The target is an MmcQ/YjbR family DNA-binding protein from Hyphomicrobiales.

Target sequence: MTPQDVRRIALALPEAIESQHLGRPEFRSGGKTFATLPDEQRVVLRLHHAQQERLVRIDPARFAPATGGFGQLGWTSLSLAGADEAALQEALKMAWRNVAPKSAIFRLRASV

Starting minibinder sequence: MSKAEEIIWFLYSMAESRVDAARDNPGLAEATIRRYKRLMRDVARRNGLRVEFGKQERDSDGHILMPRVRLVPQ

A model of the two together, with the target as the first chain:
Amino acid sequence: MTPQDVRRIALALPEAIESQHLGRPEFRSGGKTFATLPDEQRVVLRLHHAQQERLVRIDPARFAPATGGFGQLGWTSLSLAGADEAALQEALKMAWRNVAPKSAIFRLRASV
Amino acid sequence: MSKAEEIIWFLYSMAESRVDAARDNPGLAEATIRRYKRLMRDVARRNGLRVEFGKQERDSDGHILMPRVRLVPQ
């Protein structure tokens, strides 16, 4: 997968927008950041500690805690070279769910 | 990205997360915003910069959001 694939998938989520903040591309919903693109090789996802722990345990080849202290906040790196479409979709949806307003989550369920 | 920008980005990311965690306690959320604004102002000042905060906004559920931030020359 590539950063362009991340943009395509993230921006299909309800109320998701791309912006730049302090020189970094980010994806936001409900005024909160759920993912960032630090480089061409990874997407960094805003996850809860339990979500991070599970993904890193089950799939350490693709998932790791983010560096620089962000891992302790639950931010989690996903390798784009190792990811397929389904893994990226599920990871971005998981991160989006953690920050999205309740109304946006309801609309996503209703459109299944 | 400069060292000051990295530190401010880290403080902003922490602030955003903690304000969201306090969403059911507006007093705590507001106090958290004030605390992180002070921290970011201190970091910027030590590096010859000034922080500017965006306007105070709420999400669609009415919860207070951490204002966005930018660094400007002093």

All structures here are computed rather than measured, so every effect on binding is a prediction.

The first mutant changes binder tryptophan 9 to leucine and arginine 70 to tyrosine. Trp9, on the first helix, lies against target Leu22, Arg24, Thr36 and Phe70, while Arg70, on the second strand, has no lasting contact. For this pair, the model expects binding to hold, and the starting design remains the baseline. Leu9 keeps target Leu22 and Phe70, which may be the part of the tryptophan's job that matters most, and Tyr70 finds no partner.

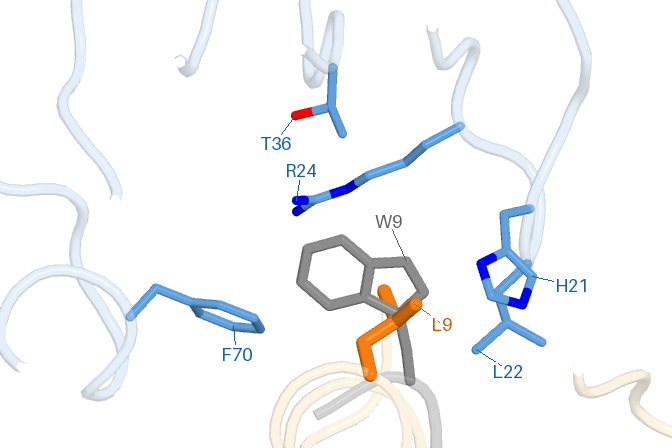
Tryptophan 9 to leucine, with the old side chain gray, the new one orange, and target residues including Leu22, Arg24 and Phe70 blue. Here and below, any dashes link polar atoms that lie close in one sampled model; a bond that most other predictions lack is treated as absent in the text.

Next come binder glutamate 6 to tryptophan, serine 13 to asparagine and arginine 68 to proline. Glu6 grazes target Arg24, and Ser13 rests on target Phe70. Arg68, in a loop, forms a salt bridge with the target's Glu26, hydrogen-bonds to its Gln20 backbone and leans on its His21 and Arg28. This set is predicted to underperform the baseline. The binder cannot be placed reliably, so there are no new contacts to read, though proline could hardly reproduce arginine's polar interactions.

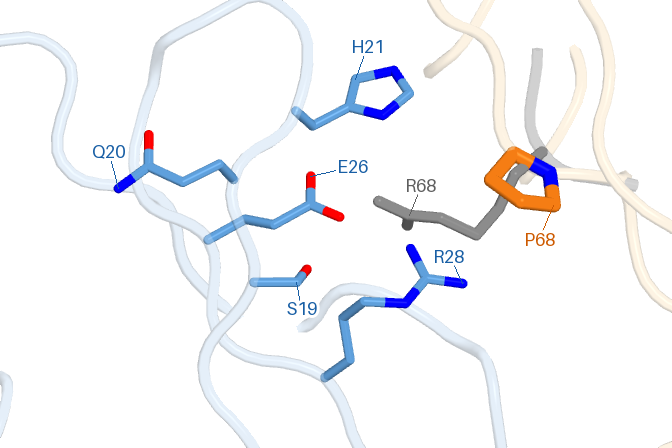
Arginine 68 to proline, beside target Gln20, His21, Glu26 and Arg28.

Here binder serine 17 goes to threonine and aspartate 20 to serine, both on the first helix. Ser17 only brushes target Arg46 and Trp75, whereas Asp20 forms salt bridges with target Lys32 and Arg46. Predicted binding is essentially unaffected, and neither swap is kept. Thr17 just reaches target Arg46, and Ser20 hydrogen-bonds to target Lys32, perhaps making up for some of the lost charge pairing.

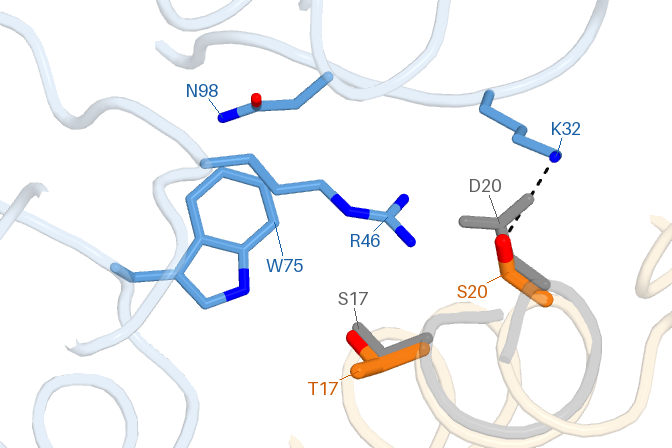
Aspartate 20 to serine and serine 17 to threonine, with target Lys32, Arg46 and Trp75.

Binder arginine 68 to glutamine is now paired with valine 69 to alanine. Arg68 engages the target around Glu26, and Val69 touches target Leu22 while its backbone hydrogen-bonds to target His21. Swap both in and the design ends up a much weaker binder in the model. No trustworthy pose emerges. Shortening adjacent side chains plausibly loosens this whole segment, but their effects cannot be separated.

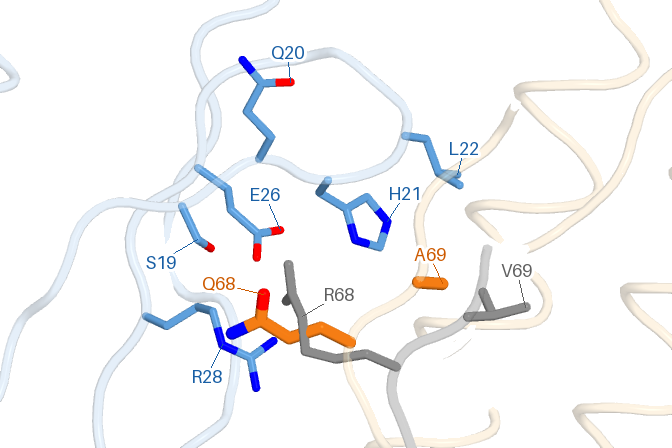
Arginine 68 to glutamine and valine 69 to alanine, near target His21, Leu22 and Glu26.

Another mutant takes binder tyrosine 12 to asparagine, arginine 68 to glutamate and arginine 70 to asparagine. Tyr12 sits on target His21 and hydrogen-bonds to target Arg28, residues that Arg68 also touches, while Arg70 is free. The thing to know about this set is that it greatly weakens the predicted interaction. The binder's position is uncertain, but I suspect that losing the ring and bringing an acid toward target Glu26 both cost something.

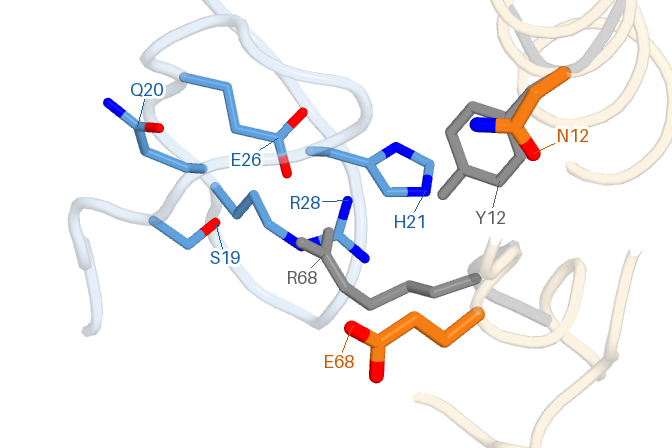
Arginine 68 to glutamate and tyrosine 12 to asparagine, laid onto the baseline pose near target His21, Glu26 and Arg28.

In the binder's loop, aspartate 61 goes to arginine and arginine 68 to aspartate. Asp61 skims target Pro101 and Lys102, and Arg68 pairs with target Glu26. With these charge reversals applied, binding is expected to be sharply reduced. The model settles on no dependable arrangement. Aspartate is probably too short for arginine's contacts, and target Glu26 may repel it.

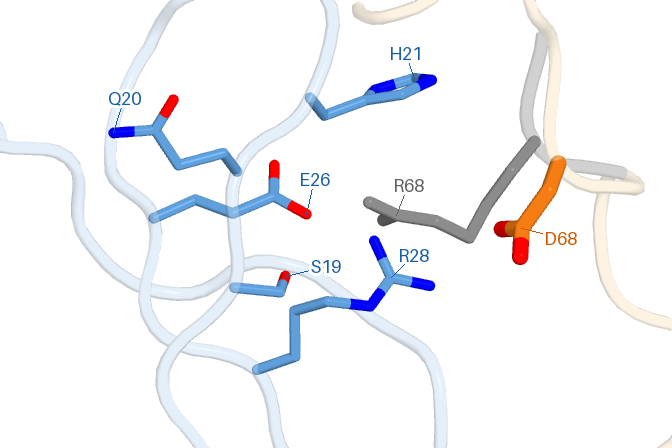
Arginine 68 to aspartate, laid onto the baseline pose beside target Gln20, Glu26 and Arg28.

Back on the helix, binder phenylalanine 10 goes to glutamine and serine 17 to threonine. Phe10 lies against target Phe70, and Ser17 is at the fringe of target Arg46 and Trp75. For these swaps, the model expects binding to rise substantially, and the mutant becomes the baseline. Gln10 still touches target Phe70, while Thr17 now meets target Leu73 and hydrogen-bonds to target Trp75. Binder Ser13, Met14 and Arg18 gain contacts with target Trp75, Gly69 and Leu73, respectively, suggesting a better-seated helix. Threonine's methyl and hydroxyl suit such a partly greasy site, but it brought no gain alongside Ser20, so the credit stays with the pair.

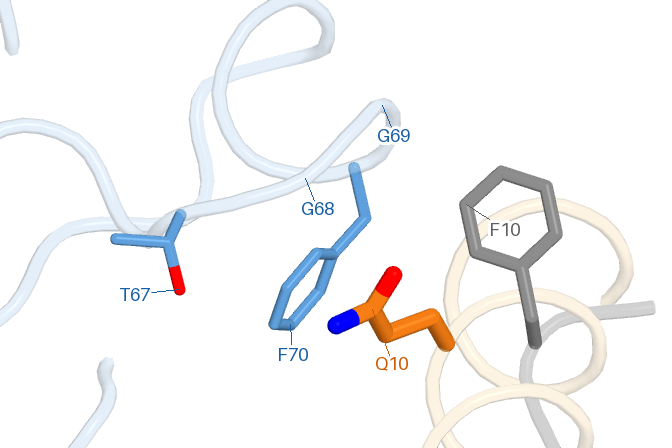
Phenylalanine 10 to glutamine, with target Thr67, Gly68, Gly69 and Phe70.

From there, binder arginine 18 goes to lysine and arginine 68 to methionine. Arg18 rests on target Leu73, and Arg68 has added a hydrogen bond with target Ser19 to its earlier contacts. In predicted binding, this pair falls far below the baseline. No pose is convincing enough to interpret. Methionine has length but lacks a hydrogen-bond donor at its tip, a possible cause, although the lysine may contribute.

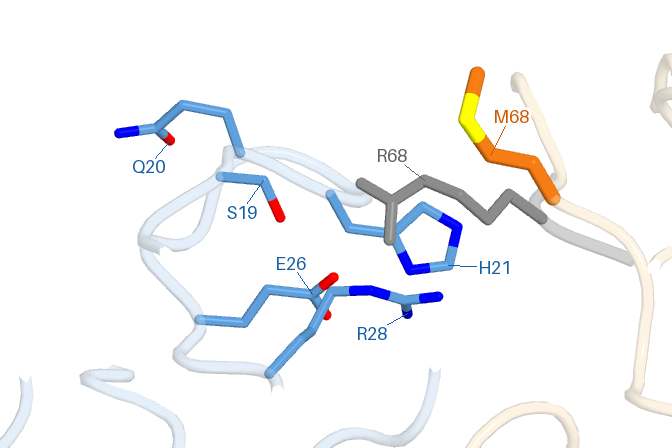
Arginine 68 to methionine, laid onto the baseline pose near target Ser19, Glu26 and Arg28.

Now consider binder serine 13 to aspartate and glutamate 16 to tyrosine. Ser13 touches target Phe70 and Trp75, while Glu16 forms salt bridges with target Arg28 and Arg46 and hydrogen-bonds to target Thr33. Modeled binding is severely diminished. The binder shifts, putting Asp13 against the backbone of target Gly69 and Phe70, and Tyr16 on target Phe70 and Leu73. Binder Gln10 and Met14 lose their hold on that region. Placing a charge beside aromatic rings while removing a well-paired one probably disfavors the original seating.

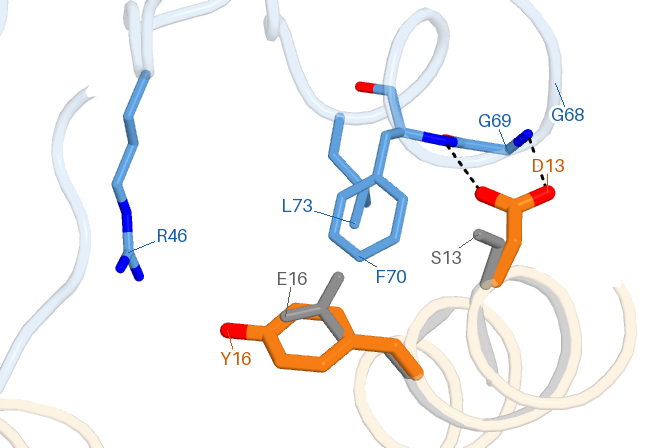
Glutamate 16 to tyrosine and serine 13 to aspartate, with the old binder laid onto the new pose near target Arg46, Gly69, Phe70 and Leu73.

The next mutant changes binder serine 13 to tyrosine, glutamate 16 to serine and serine 60 to tyrosine. Ser13 faces target Phe70 and Trp75, Glu16 holds target Arg28, Thr33 and Arg46, and Ser60 grazes target Gly30 and Pro101. Make these swaps and the design comes out a stronger predicted binder, so all three carry forward. Tyr13 fits among target Thr33, Thr36, Phe70 and Trp75 and hydrogen-bonds to target Glu26. Tyr60 settles on target Gly30 and Pro101, while Ser16 gives up the salt bridges. The added packing seems to outweigh that loss.

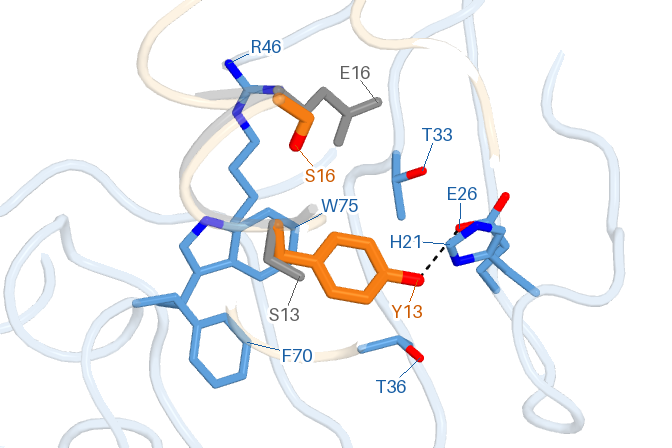
Serine 13 to tyrosine and glutamate 16 to serine, among target Glu26, Thr33, Arg46, Phe70 and Trp75.

Binder threonine 17 to aspartate comes with aspartate 59 to glutamine. Thr17 contacts target Leu73 and Trp75, and Asp59, in the loop, pairs with target Lys32. The main point is that these swaps weaken the computed interaction. Asp17 trades its predecessor's contacts for a salt bridge to target Arg46. Gln59 still touches target Lys32 but replaces the charge pair with hydrogen bonds to the backbone of target Gly30 and Val99. The new polar contacts apparently do not repay what is surrendered.

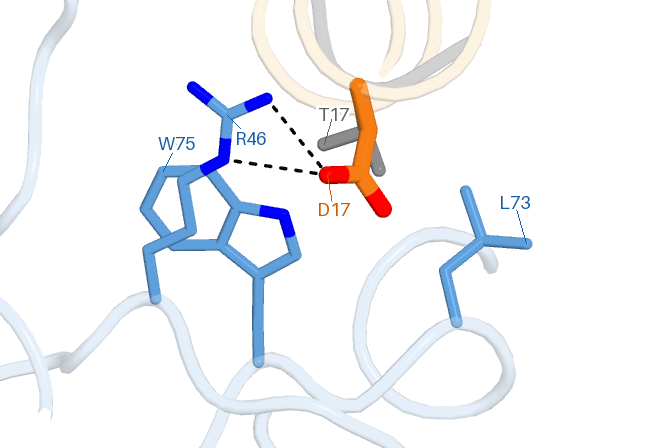
Threonine 17 to aspartate, with target Arg46, Leu73 and Trp75.

Then binder methionine 1 goes to glutamate and tyrosine 12 to asparagine. Met1 lies along target Arg24, and Tyr12 against target His21. With both applied, predicted binding is reduced. Glu1 makes no stable contact, despite its opposite charge to that arginine. Asn12 keeps touching target His21 and adds a hydrogen bond, and other contacts appear elsewhere, so the contacts do not readily explain the drop. The smaller side chains may simply bury less surface.

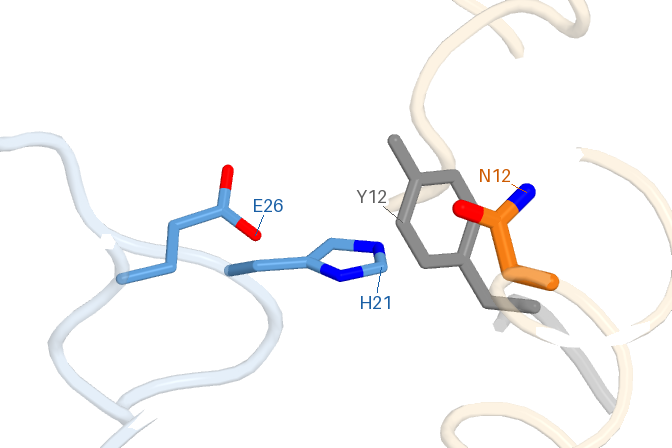
Tyrosine 12 to asparagine, beside target His21 and Glu26.

Binder serine 16 to glutamate is combined with tyrosine 60 to glutamine. Ser16 scarcely reaches target Arg46, and Tyr60 covers target Gly30 and Pro101. For this mutant, the model expects binding to rise, making it the baseline. Glu16 recovers its salt bridges to target Arg28 and Arg46 and its hydrogen bonds to target Thr33, while Gln60 stays on target Pro101. Some contacts go, including binder Glu57's salt bridge to target Arg28. Having binder Glu16 and Tyr13 together is the likeliest advantage, though the swap at 60 is not separated out.

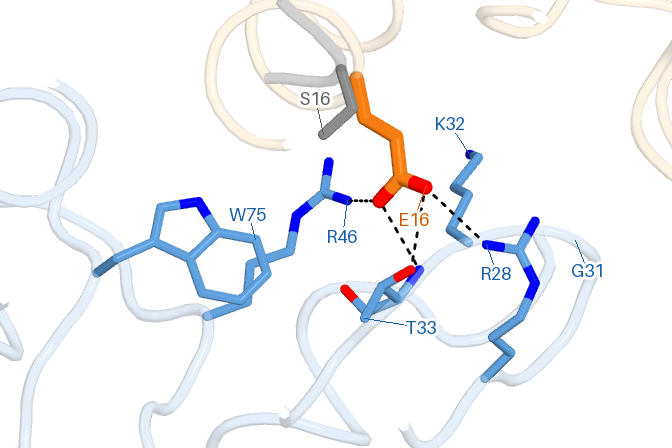
Serine 16 to glutamate, with target Arg28, Lys32, Thr33 and Arg46.

Next are binder tyrosine 12 to glutamate, arginine 23 to proline and arginine 68 to isoleucine. Tyr12 touches target His21, Arg23 has no regular partner, and Arg68 engages target Gln20, Glu26 and Arg28. This set is predicted to trail the baseline by a wide margin. The pose moves, Ile68 loses steady contact, and Glu12 and Pro23 merely brush target Leu22 and Leu73, respectively. Binder Met1 also lets go. Losing the side chains around target His21 and Glu26 may let the binder slide, and proline could alter its loop.

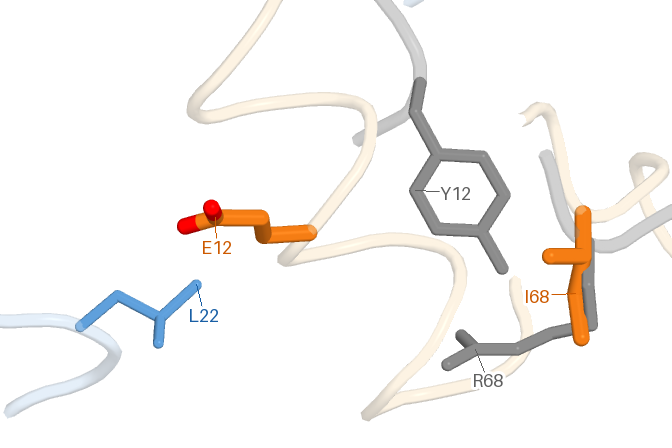
Arginine 68 to isoleucine and tyrosine 12 to glutamate, with the old binder laid onto the new pose near target Leu22.

Here the swaps are binder isoleucine 8 to leucine and tyrosine 13 to arginine. Ile8 has only a glancing contact with target Leu22, while Tyr13 occupies the site by target Phe70 and Trp75 and bonds to target Glu26. Computed binding is diminished. Leu8 stays marginal. Arg13 keeps the tyrosine's neighbors and forms a salt bridge with target Glu26, but binder Glu16 loses its bridge to target Arg28. That loss and the cost of partly burying a charge may outweigh the new pairing.

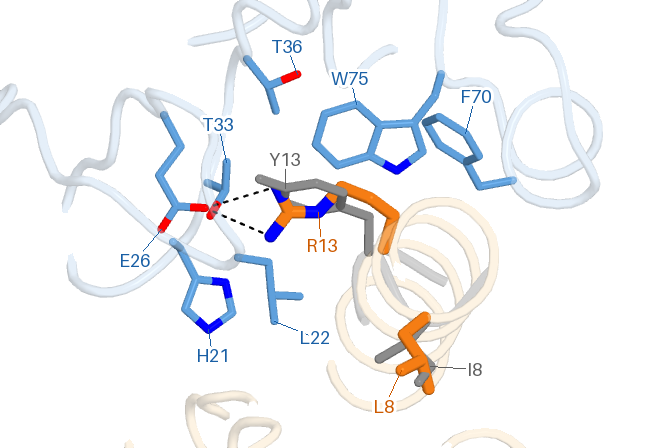
Tyrosine 13 to arginine and isoleucine 8 to leucine, with target Leu22, Glu26, Phe70 and Trp75.

Another mutant takes binder glutamine 60 to serine and arginine 68 to tyrosine. Gln60 rests on target Pro101, and Arg68 contacts target Gln20, Glu26 and Arg28. Swap these in and the design is predicted to bind much like the baseline, which stays. Ser60 hardly reaches target Pro101, but Tyr68 lies against target His21. Binder Val69 regains its backbone hydrogen bond to that histidine, and binder Ile8 meets target Leu22. Ring packing and these nearby contacts can apparently stand in for the salt bridge.

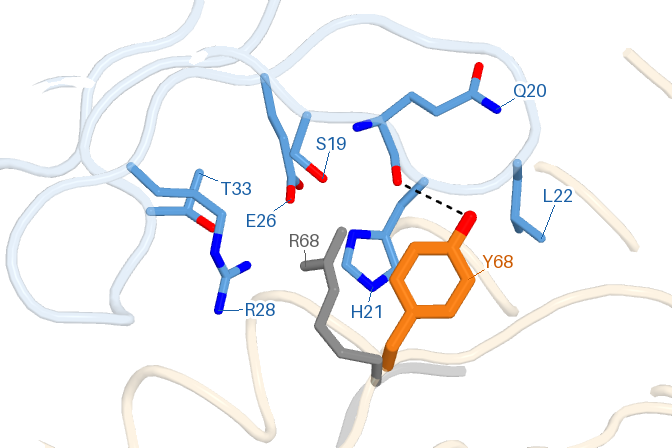
Arginine 68 to tyrosine, near target His21, Leu22, Glu26 and Arg28.

Binder tyrosine 13 to leucine comes with aspartate 59 to asparagine and aspartate 61 to serine. Tyr13 spans target Glu26, Thr33, Thr36, Phe70 and Trp75, Asp59 pairs with target Lys32, and Asp61 is unengaged. What matters here is that the predicted interaction is left about the same, so nothing is kept. Leu13 retains target Thr33, Phe70 and Trp75, suggesting that hydrophobic filling does much of the work there. Asn59 hydrogen-bonds to the backbone of target Gly30, and binder His63 picks up target Lys32, perhaps compensating for the missing charge.

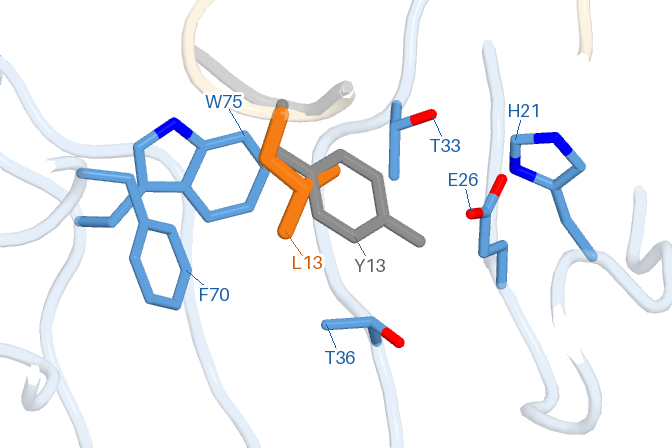
Tyrosine 13 to leucine, among target Glu26, Thr33, Phe70 and Trp75.

Now binder glutamine 10 goes to glutamate and arginine 68 to lysine. Gln10 leans on target Phe70, and Arg68 on the patch formed by target Gln20, Glu26 and Arg28. With these applied, binding is expected to be maintained, and the baseline stands. Glu10 keeps the same contact. Lys68 lacks the salt bridge but hydrogen-bonds to the target's Ser19 and Gln20 backbone, so a long hydrogen-bond donor seems adequate.

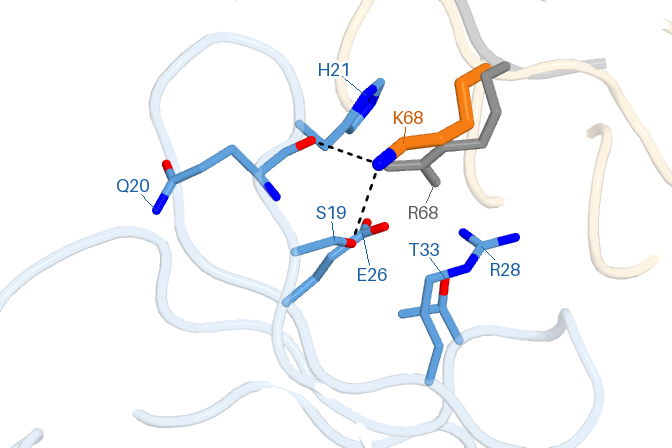
Arginine 68 to lysine, beside target Ser19, Gln20, Glu26 and Arg28.

The best design overall is the one that restores binder Glu16 and introduces Gln60. It differs from the start by phenylalanine 10 to glutamine, serine 13 to tyrosine, serine 17 to threonine and serine 60 to glutamine. Its interface is confidently modeled, and its predicted binding is far better than the start's.

Its sequence: MSKAEEIIWQLYYMAETRVDAARDNPGLAEATIRRYKRLMRDVARRNGLRVEFGKQERDQDGHILMPRVRLVPQ

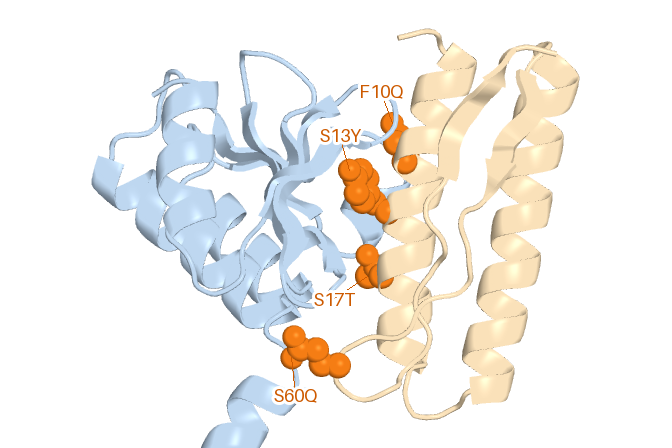
The whole final complex, with the target pale blue, the binder pale orange and the side chains that differ from the start as orange spheres.

Against this target, the predictions favor a helix that combines hydrophobic packing with well-placed acids. Binder position 13 suits a large uncharged side chain, tyrosine or leucine, against target Phe70 and Trp75. Position 16 favors glutamate between target Arg28 and Arg46, and position 17 threonine against target Leu73 and Trp75, accompanied by glutamine or glutamate at 10. A hydrophobic residue at 9 covers target Leu22 and Phe70, and Tyr12 on target His21 looks worth keeping, since every mutant replacing it ranks lower.

In the binder's loop, position 68 favors a long side chain with a hydrogen-bonding charged tip or a ring that reaches target His21: arginine, lysine or tyrosine. Binder Asp20 and Asp59 pair with target Lys32 but appear to tolerate neutral polar replacements, and position 60 is permissive. The predictions argue against a charge at 13, tyrosine at 16, aspartate at 17, and an acid, proline, glutamine, methionine or isoleucine at 68. Each of these preferences is inferred from swaps made in combination.